The target is a flavodoxin-like domain-containing protein from Anaerobutyricum, possibly just one domain of it.

Target sequence: MQLLKIYYAYFSPGNTTEKVVSHIASSFQNYPVESINLTDYATRQEDYYFKENELLIIGVPAYGGRVPAPVVDALRHFTGSNTPVVLVATYGNRDIDDTLIELKKNVIDKGFIPVGAASFVCQHTFLKECAEGRLMKKI

Starting minibinder: NDENLSKEELREKFEKEFEKLKEEFKKMDPFSALIAEKFAKGAYDFAIEQQISNPDVGVYVGDILFNQ

A model of the two together, with the target as the first chain:
């Protein structure tokens, strides 16, 4: 089976999650790529159907260690057909959460097959100054 | 602190981790392995190129996980 098309979907009010998933999508050179901006309310109301030879890259920020409620609502409109999915979660200066596990469950329920997942810890200089007492590990 | 790495040291670390992941990709079916390899490369390249060495804004890879 050959991969025919790539979608990258994101909920990204602060733009960091969008940058991550769009960059990951660019590693798939020579494939048609479509973006799905779930930050946009109207986009979250649209139905999307995915084939088994397509890829979904989906990225969300962690809100309280969870998938944001707008994303859960938008996923009601997603329908996979044993479609491979890769999962991305972005975090501020937090170390522990269940966001990727929750996202995985949600996409499985919609007919996707998780292939991989990644988390990214995002630190801004302002947040770094506020968080220095929390001792974040760097890769 | 003790984990202050140069850009070159970070790149070498990520390249070494990516090579370890290739053993995991061999265990996957070819279709999933293609996806996993490109996904992992994209994730590490982003961390290296966009944010890791920037003291004002940093993006760090936490975990990279694969099914099967």
């Amino acid at each position: 089976m050959q991969l025919l098309k790539i979608y990258y979907a994101y909920f990204s009010p602060g733009n960091t999650t969008e940058k991550v998933v769009s960059h990951i999508a660019s590693s798939f050179q020579n494939y048609p790529v479509e973006s799905i901006n779930l930050t946009d309310y109207a986009t979250r109301q649209e139905d999307y159907y995915f084939k088994e030879n397509e890829l979904l890259i989906i990225g969300v920020p962690a809100y309280g260690g969870r998938v944001p409620a707008p994303v859960v609502d938008a996923l009601r409109h997603f329908t996979g057909s044993n479609t491979p999915v890769v999962l991305v979660a972005t975090y501020g200066n937090r170390d522990i959460d269940d966001t990727l596990i929750e996202l995985k469950k949600n996409v499985i329920d919609k007919g996707f097959i998780p292939v991989g997942a990644a988390s990214f810890v995002c630190q801004h200089t302002f947040l770094k100054e506020c968080a220095e007492g929390r001792l974040m590990k760097k890769i | 602190n003790d984990e202050n790495l140069s850009k070159e040291e970070l790149r070498e670390k990520f390249e070494k981790e990516f090579e370890k992941l290739k053993e995991e990709f061999k265990k996957m079916d070819p279709f999933s392995a293609l996806i996993a390899e490109k996904f992992a490369k994209g994730a590490y390249d982003f961390a290296i190129e966009q944010q890791i060495s920037n003291p004002d804004v940093g993006v760090y890879v936490g975990d990279i996980l694969f099914n099967q």

All the structures and binding effects below are predictions, presumably reasonable ones, and none has been measured.

## Round 1

Binder Val57 to Ala plus Gly58 to Ser, versus the starting design as template: predicted to be equivalent. Both sit in a binder strand that pairs with the target. Ala57 gives up valine's contact with target His124 and only grazes target Gln123. Ser58 keeps glycine's backbone hydrogen bond to that glutamine, which needs no particular side chain. The template stays.

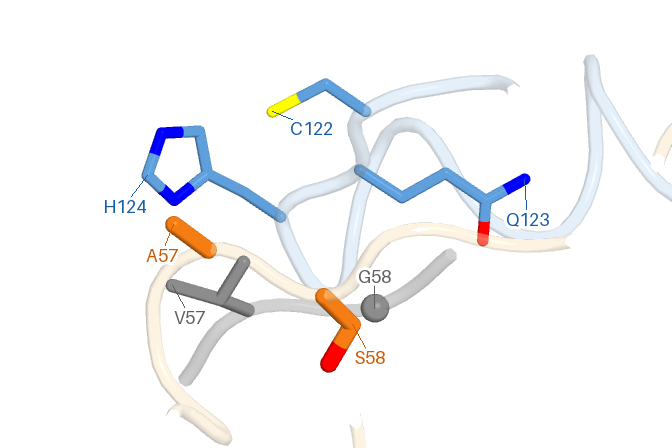
Binder Val57 to Ala and Gly58 to Ser near target Cys122, Gln123 and His124, with old side chains gray, new ones orange and target residues blue. These views use one predicted model apiece and draw its polar contacts as dashes; the text counts only contacts that most of the models share.

## Round 2

Next is binder Val57 to Ala with Leu65 to Ser, and the variant and template are modelled to bind the same. Ala57 again loses target His124. In the binder's C-terminal loop, Ser65 makes the same backbone hydrogen bond to target Ala117 that leucine did, so neither hydrophobic side chain seems essential here. Neither swap is kept.

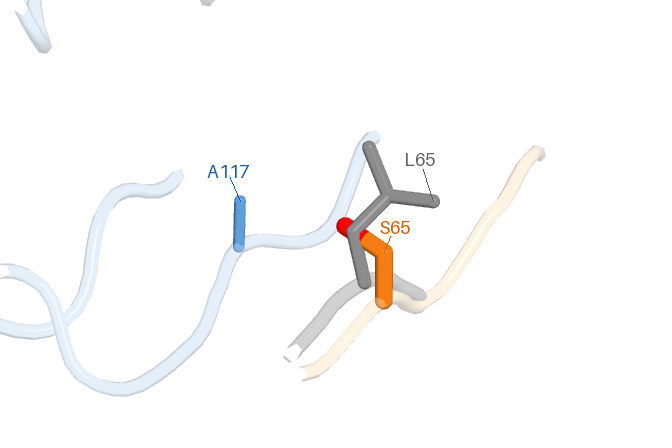
Binder Leu65 to Ser beside target Ala117.

## Round 3

One would expect binder Ile35 to Lys with Ala43 to Gly to bind far more weakly than the template. Both are in the binder's second helix, where Ile35 rests against target Phe28, Leu55, Pro84 and Val115, and Ala43 against target Phe120. The variant cannot be placed reliably, so its contacts are unknown. Burying a charge in a greasy patch is costly, and glycine can loosen a helix, but this pair cannot separate the two effects. Both are dropped.

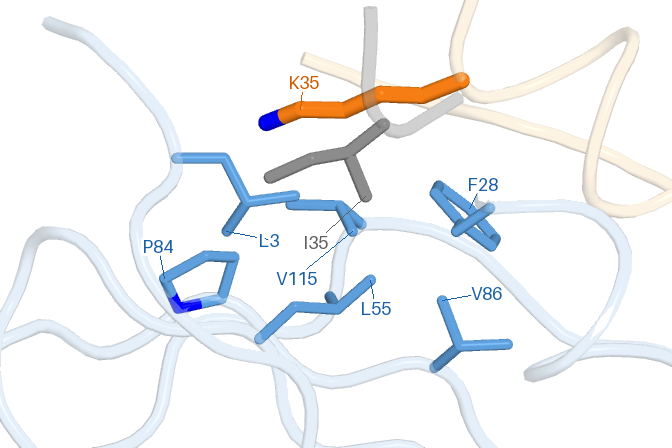
Binder Ile35 to Lys, with target Phe28, Leu55, Pro84 and Val115.

## Round 4

With binder Gly58 to Lys, predicted affinity is neither gained nor lost. The backbone bond to target Gln123 survives, although the new positive charge lies near target Lys128. Meanwhile, binder Phe39 picks up target Val88 and binder Phe66 picks up target Gly116. A flexible lysine can probably keep the repulsion small. The template is unchanged.

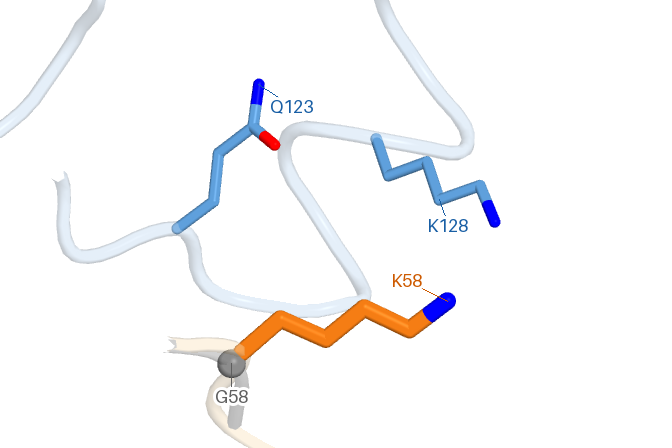
Binder Gly58 to Lys near target Gln123 and Lys128.

## Round 5

Taken on its own, binder Ile35 to Val appears to disfavor binding in the prediction. Of isoleucine's partners, valine keeps only target Leu55, losing Phe28, Pro84 and Val115. The binder settles differently, and a new salt bridge from its Asp63 to target Arg134 does not make up the difference. Valine is only one carbon smaller, which suggests that this patch needs filling as well as hydrophobicity. Ile35 stays.

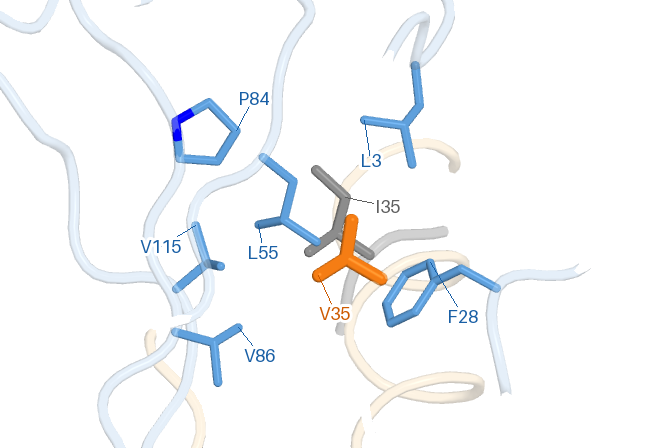
Binder Ile35 to Val among target Phe28, Leu55, Pro84 and Val115.

## Round 6

Binder Leu65 to Val versus the template: computed to be equivalent. Like leucine and serine, valine hydrogen-bonds to target Ala117 through its backbone. Binder Val57 loses touch with target His124, again at no evident cost. The swap is not carried forward.

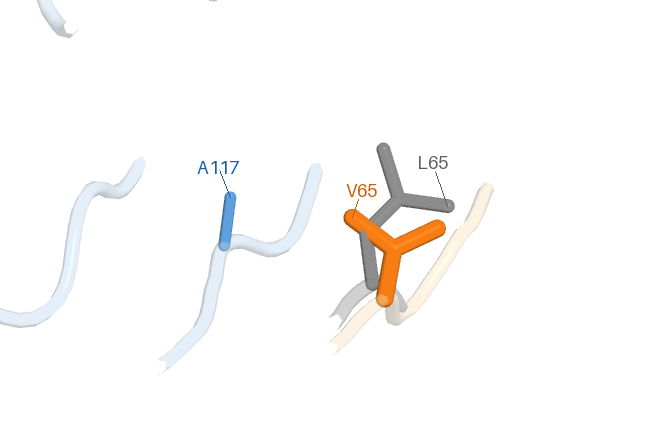
Binder Leu65 to Val next to target Ala117.

## Round 7

So, binder Glu3 to Tyr plus Leu65 to Tyr against the template: the predicted binding is the same. Binder position 3, in the N-terminal loop, has no lasting partner either way. Tyr65 keeps the backbone bond to target Ala117 and lays its ring against that residue and target Leu100, Lys137 and Ile139.

The binder also moves, its Asp63 forming salt bridges with target Arg134 and Lys137, and its Ile64 meeting target Ala118. The contacts don't explain why all this brings no gain. The template stands.

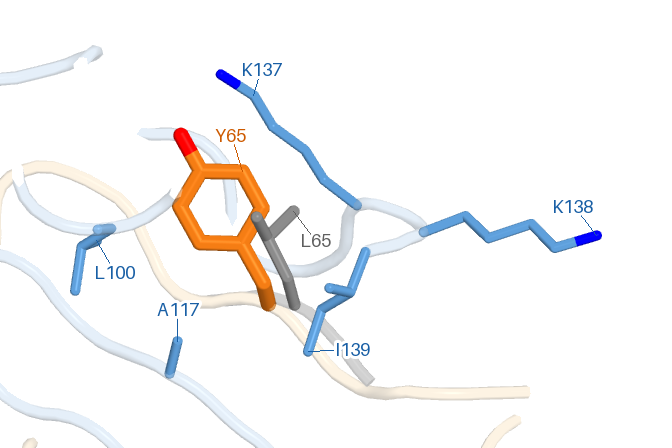
Binder Leu65 to Tyr with target Leu100, Ala117, Lys137 and Ile139.

## Round 8

The variant with binder Ala43 to Gly and Val59 to Ile is expected to bind just as tightly as the template. Gly43 only brushes target Ile24 and Phe120, while Ile59 in the strand keeps valine's contacts with target Phe120 and Cys122. Binder Phe39 gains target Val88, and binder Val57 loses target His124.

Neither swap is kept, but since Gly43 is tolerated here, Lys35 becomes the likelier cause of the drop in round 3.

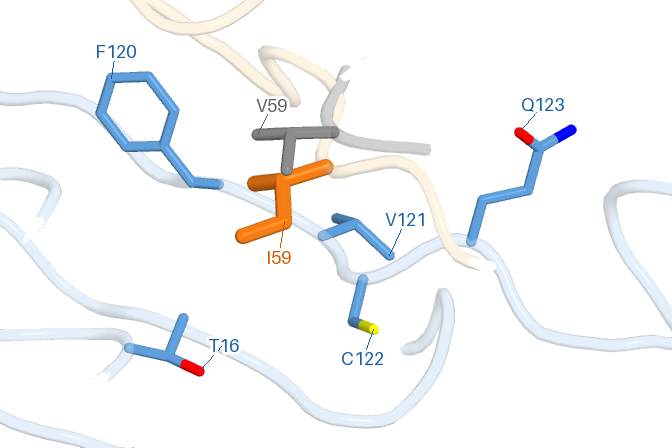
Binder Val59 to Ile beside target Phe120 and Cys122.

## Round 9

Binder Glu3 to Gln together with Val59 to Pro leaves predicted affinity where it was. Binder position 3 remains uninvolved. Pro59 holds on to target Cys122 but loses Phe120, and the neighboring backbone bond from binder Gly58 to target Gln123 breaks, as can happen when proline distorts a strand. Binder Ala43 also loses target Phe120, while binder Phe39 gains target Val88. This end of the strand evidently has some slack. The template stays.

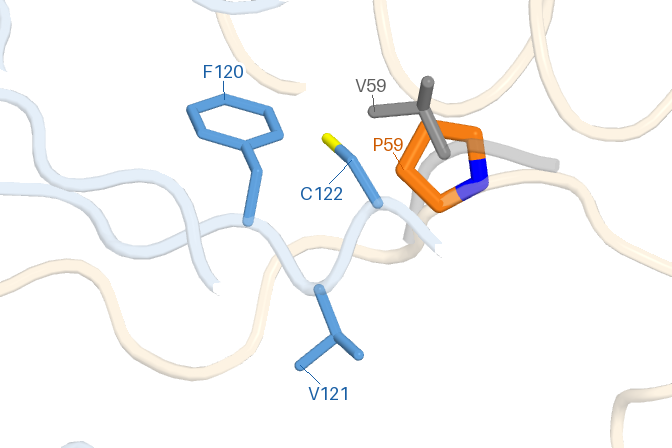
Binder Val59 to Pro near target Phe120, Val121 and Cys122.

## Round 10

Taken together, binder Phe66 to Leu and Asn67 to Phe appear to favor binding in the model. Position 66 of the binder's tail only skims target Val115 and Gly116, before and after. Phe67 gives up asparagine's hydrogen bond to the backbone of target Pro114 but keeps the backbone bond to target Val115. It now lies across target Lys104 and the stretch from Pro114 to Ala117.

Binder Tyr60 also gains target Gln123, and binder Val59 loses target Cys122. An aromatic ring covering mostly nonpolar surface is a plausible explanation, though neither swap is tested alone. This pair becomes the new template.

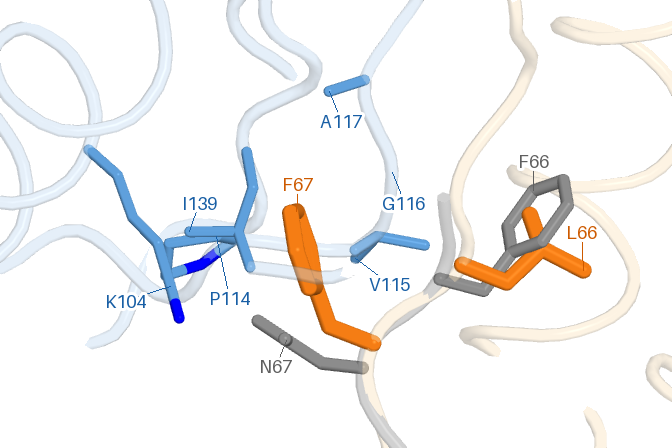
Binder Phe66 to Leu and Asn67 to Phe along target Lys104 and Pro114 to Ala117.

## Round 11

Binder Ser32 to Asp plus Leu65 to Val, versus the new template: equivalent, as predicted here. In the second helix, Asp32 makes fuller contact with target Val115 than serine did, but a valine offers its charge no partner. Binder Val65 keeps the backbone bond to target Ala117 and adds a contact with target Ile139. Neither is adopted.

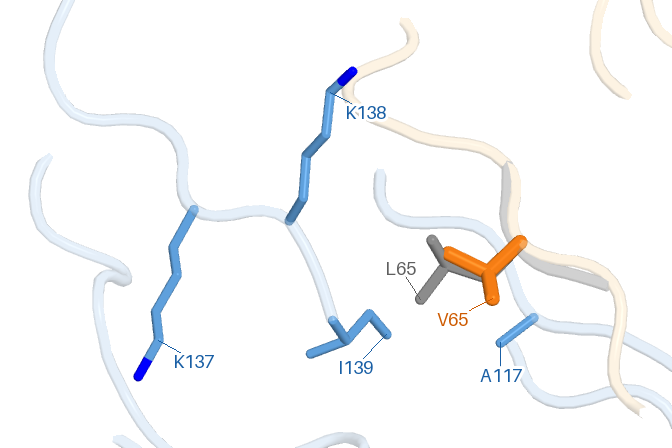
Binder Leu65 to Val with target Ala117 and Ile139.

## Round 12

So, binder Ile35 to Tyr against the template: the variant is predicted to bind far more weakly. Tyrosine still reaches target Leu55, Pro84 and Val115, but trades Phe28 for Leu3, and the binder is displaced. Binder Phe31 loses target Leu3, and binder Phe39 loses target Ile24 and Ala118. New contacts from binder Phe39 to target Phe28 and binder Leu65 to target Ala117 fail to compensate.

The ring is probably too bulky for the neighboring side chains to stay seated. Along with valine and lysine, this points to a nonpolar site of closely defined size. Ile35 is retained.

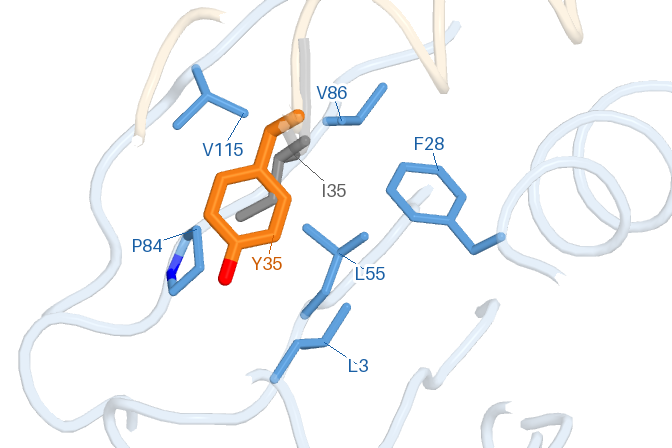
Binder Ile35 to Tyr among target Leu3, Phe28, Leu55, Pro84 and Val115.

## Round 13

One would expect binder Gly58 to Ser, this time alone, to bind as tightly as the template. The backbone bond to target Gln123 persists, and binder Val59 regains target Cys122. As in round 1, the serine side chain finds no partner of its own. Gly58 stays.

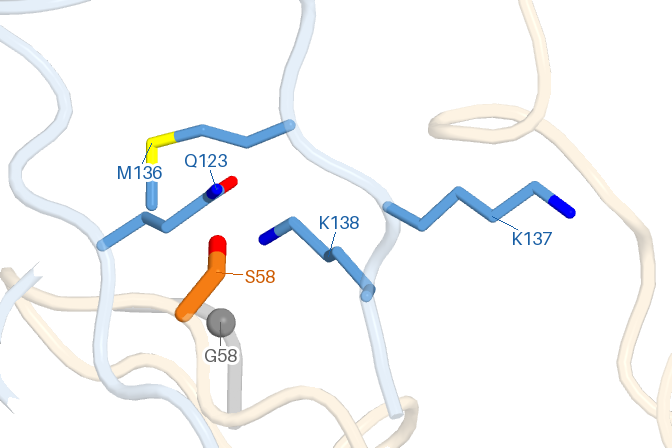
Binder Gly58 to Ser beside target Gln123.

## Round 14

As a result of binder Glu3 to Pro, computed affinity neither rises nor falls. The glutamate has only a glancing contact with target Gln123, and proline has nothing persistent. Tyrosine and glutamine were similarly idle, so this position appears to lie outside the working interface. The template carries on.

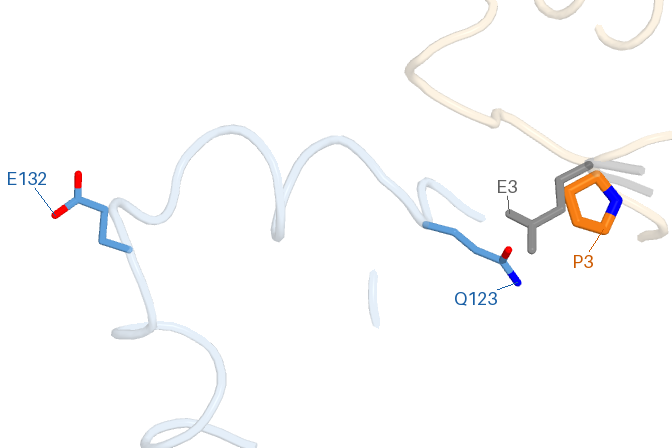
Binder Glu3 to Pro, with target Gln123 and Glu132.

## Round 15

On its own, binder Gly58 to Val appears to favor modelled binding. The strand changes register: the backbone of binder position 58 leaves target Gln123 and pairs with target Ala117, which the valine also touches. Binder Tyr60 follows to Ala117, giving up target Val121 and Gln123, and binder Val59 leaves target Phe120.

Valine suits strands and nonpolar neighbors, so it may favor an alignment that serine and lysine did not, though the gain could come from the whole rearrangement. This variant becomes the template.

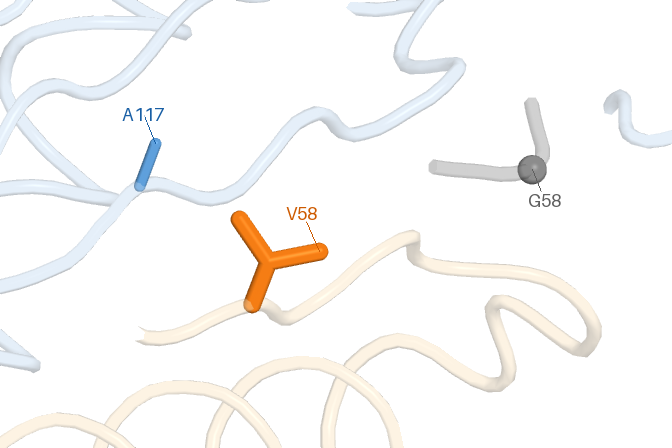
Binder Gly58 to Val by target Ala117, with the old binder laid onto the new pose.

## Round 16

Binder Val58 to Gly plus Ile64 to Gly, versus the template: predicted to be stronger. The restored Gly58 moves from target Ala117 to hydrogen-bond with target Ser119, a different register from the original. Gly64 gives up isoleucine's contact with target Ile113 and finds no replacement. Binder Phe67 gains target Leu100 and Lys104, and binder Phe39 gains target Phe28.

Both swaps are carried forward. The result differs from the round 10 template only by Gly64, so that swap accounts for the net predicted gain since then. Its flexibility may let the strand and tail settle more comfortably.

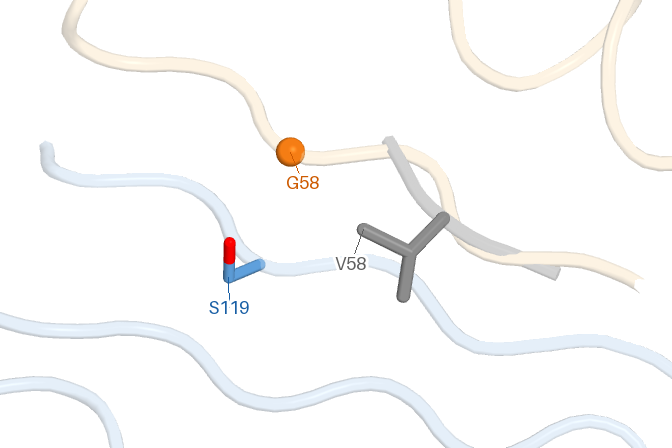
Binder Val58 to Gly at target Ser119, with the old binder laid onto the new pose.

## Round 17

With binder Leu65 to Glu, the variant and template are computed to bind the same. Leucine now lies along target Pro114 to Ala117, with a backbone hydrogen bond to target Lys104, and glutamate keeps none of this. The binder repositions, and its Asp56 loses target Arg94 and Val121.

In exchange, the backbones of binder Lys38 and Phe46 hydrogen-bond to target Ser27 and His23, respectively, and binder Pro55 meets target Phe120. These gains may offset the losses. Leu65 stays.

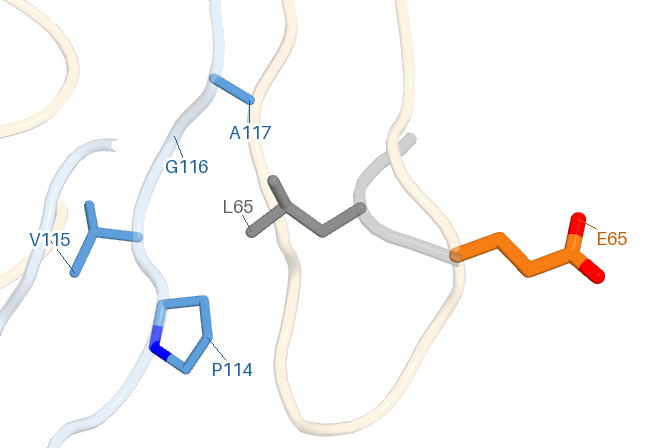
Binder Leu65 to Glu alongside target Pro114 to Ala117.

## Round 18

One would expect binder Phe39 to Leu with Phe46 to Leu to bind much more weakly than the template. Both belong to the second helix. Leu39 keeps target Ile24, Val86, Gly116 and Ala117 but no longer reaches Phe28 or Ala118. Leu46 keeps target Val20, His23 and Phe120 but loses Lys19.

The binder slips, gaining a hydrogen bond from its Lys38 backbone to target Ser27, while its Asp56, Tyr60 and Leu65 lose target Arg94, Leu100 and Lys104, respectively. Leucine probably underfills surfaces that suit flat rings, although the loss cannot be divided between the swaps. Both phenylalanines stay.

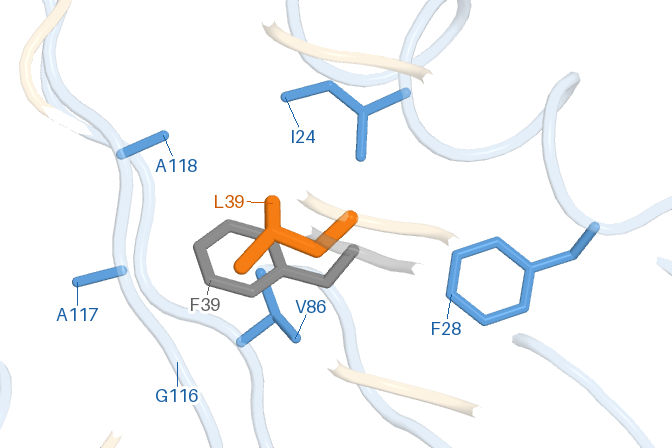
Binder Phe39 to Leu among target Ile24, Phe28, Val86 and Gly116 to Ala118.

## Round 19

As a result of binder Ala43 to Glu, a great deal of predicted affinity is lost. Alanine sits lightly against target Ile24, Ala118 and Phe120. Glutamate presses on the latter two and forms a salt bridge with target Arg134, but the binder moves. Its Phe39 loses target Phe28, and its Asp56 loses both the salt bridge to target Arg94 and the backbone bond to target Val121, though its Phe67 gains target Val115.

With glycine tolerated in round 8, the likely problem is a long, charged side chain in a tight nonpolar space. Ala43 is kept.

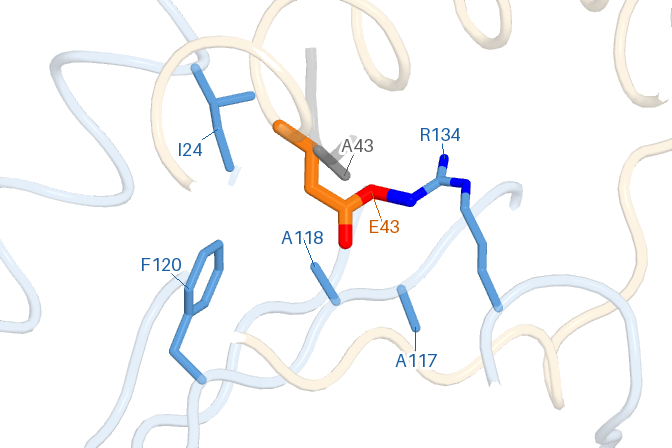
Binder Ala43 to Glu with target Ile24, Ala118, Phe120 and Arg134.

## The final design

The best design overall comes from round 16. It carries Ile64 to Gly, Phe66 to Leu and Asn67 to Phe, and is predicted to bind far better than the start, with a confidently modelled interface.

Final sequence: NDENLSKEELREKFEKEFEKLKEEFKKMDPFSALIAEKFAKGAYDFAIEQQISNPDVGVYVGDGLLFQ

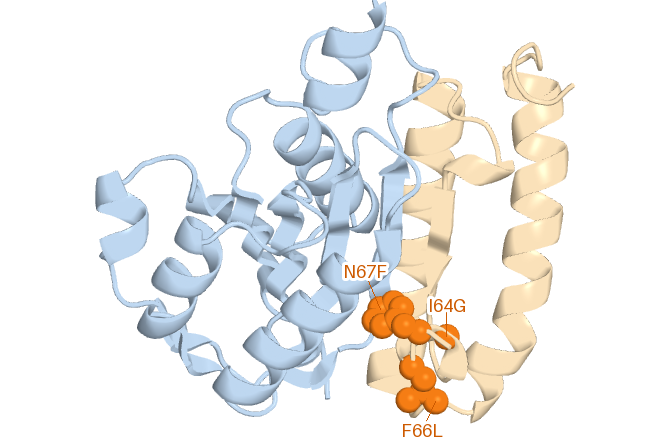
The whole final complex, with the target pale blue, the binder pale orange and side chains that differ from the start as orange spheres.

## What this target wants

The predictions favor a closely fitted hydrophobic face on the binder's second helix. Binder position 35 wants isoleucine against target Phe28, Leu55, Pro84 and Val115. Aromatic rings are favored at binder 39, over target Ile24, Phe28 and Val86, and at binder 46, over target Val20, His23 and Phe120, though these were only changed together. Binder 43 should stay small. Binder Phe31 covers the target's N-terminus and Pro84 but was never varied.

Beside the helix, the favored arrangement pairs the backbones of binder Asp56, Gly58 and Tyr60 with target Val121, Ser119 and Ala117, respectively, with Asp56 also bridging to target Arg94. In the binder's tail, the predictions favor a flexible Gly64 and, alongside Leu66, an aromatic Phe67 against target Leu100, Ile101 and Lys104. Binder positions 3 and 65 are forgiving, as were 57 and 59 in the original register.

The predictions argue against making binder 35 smaller, bulkier or charged, trimming both rings at 39 and 46, or putting a long, charged side chain at 43. In these models, a new salt bridge does not repay disturbing the helix's hydrophobic fit.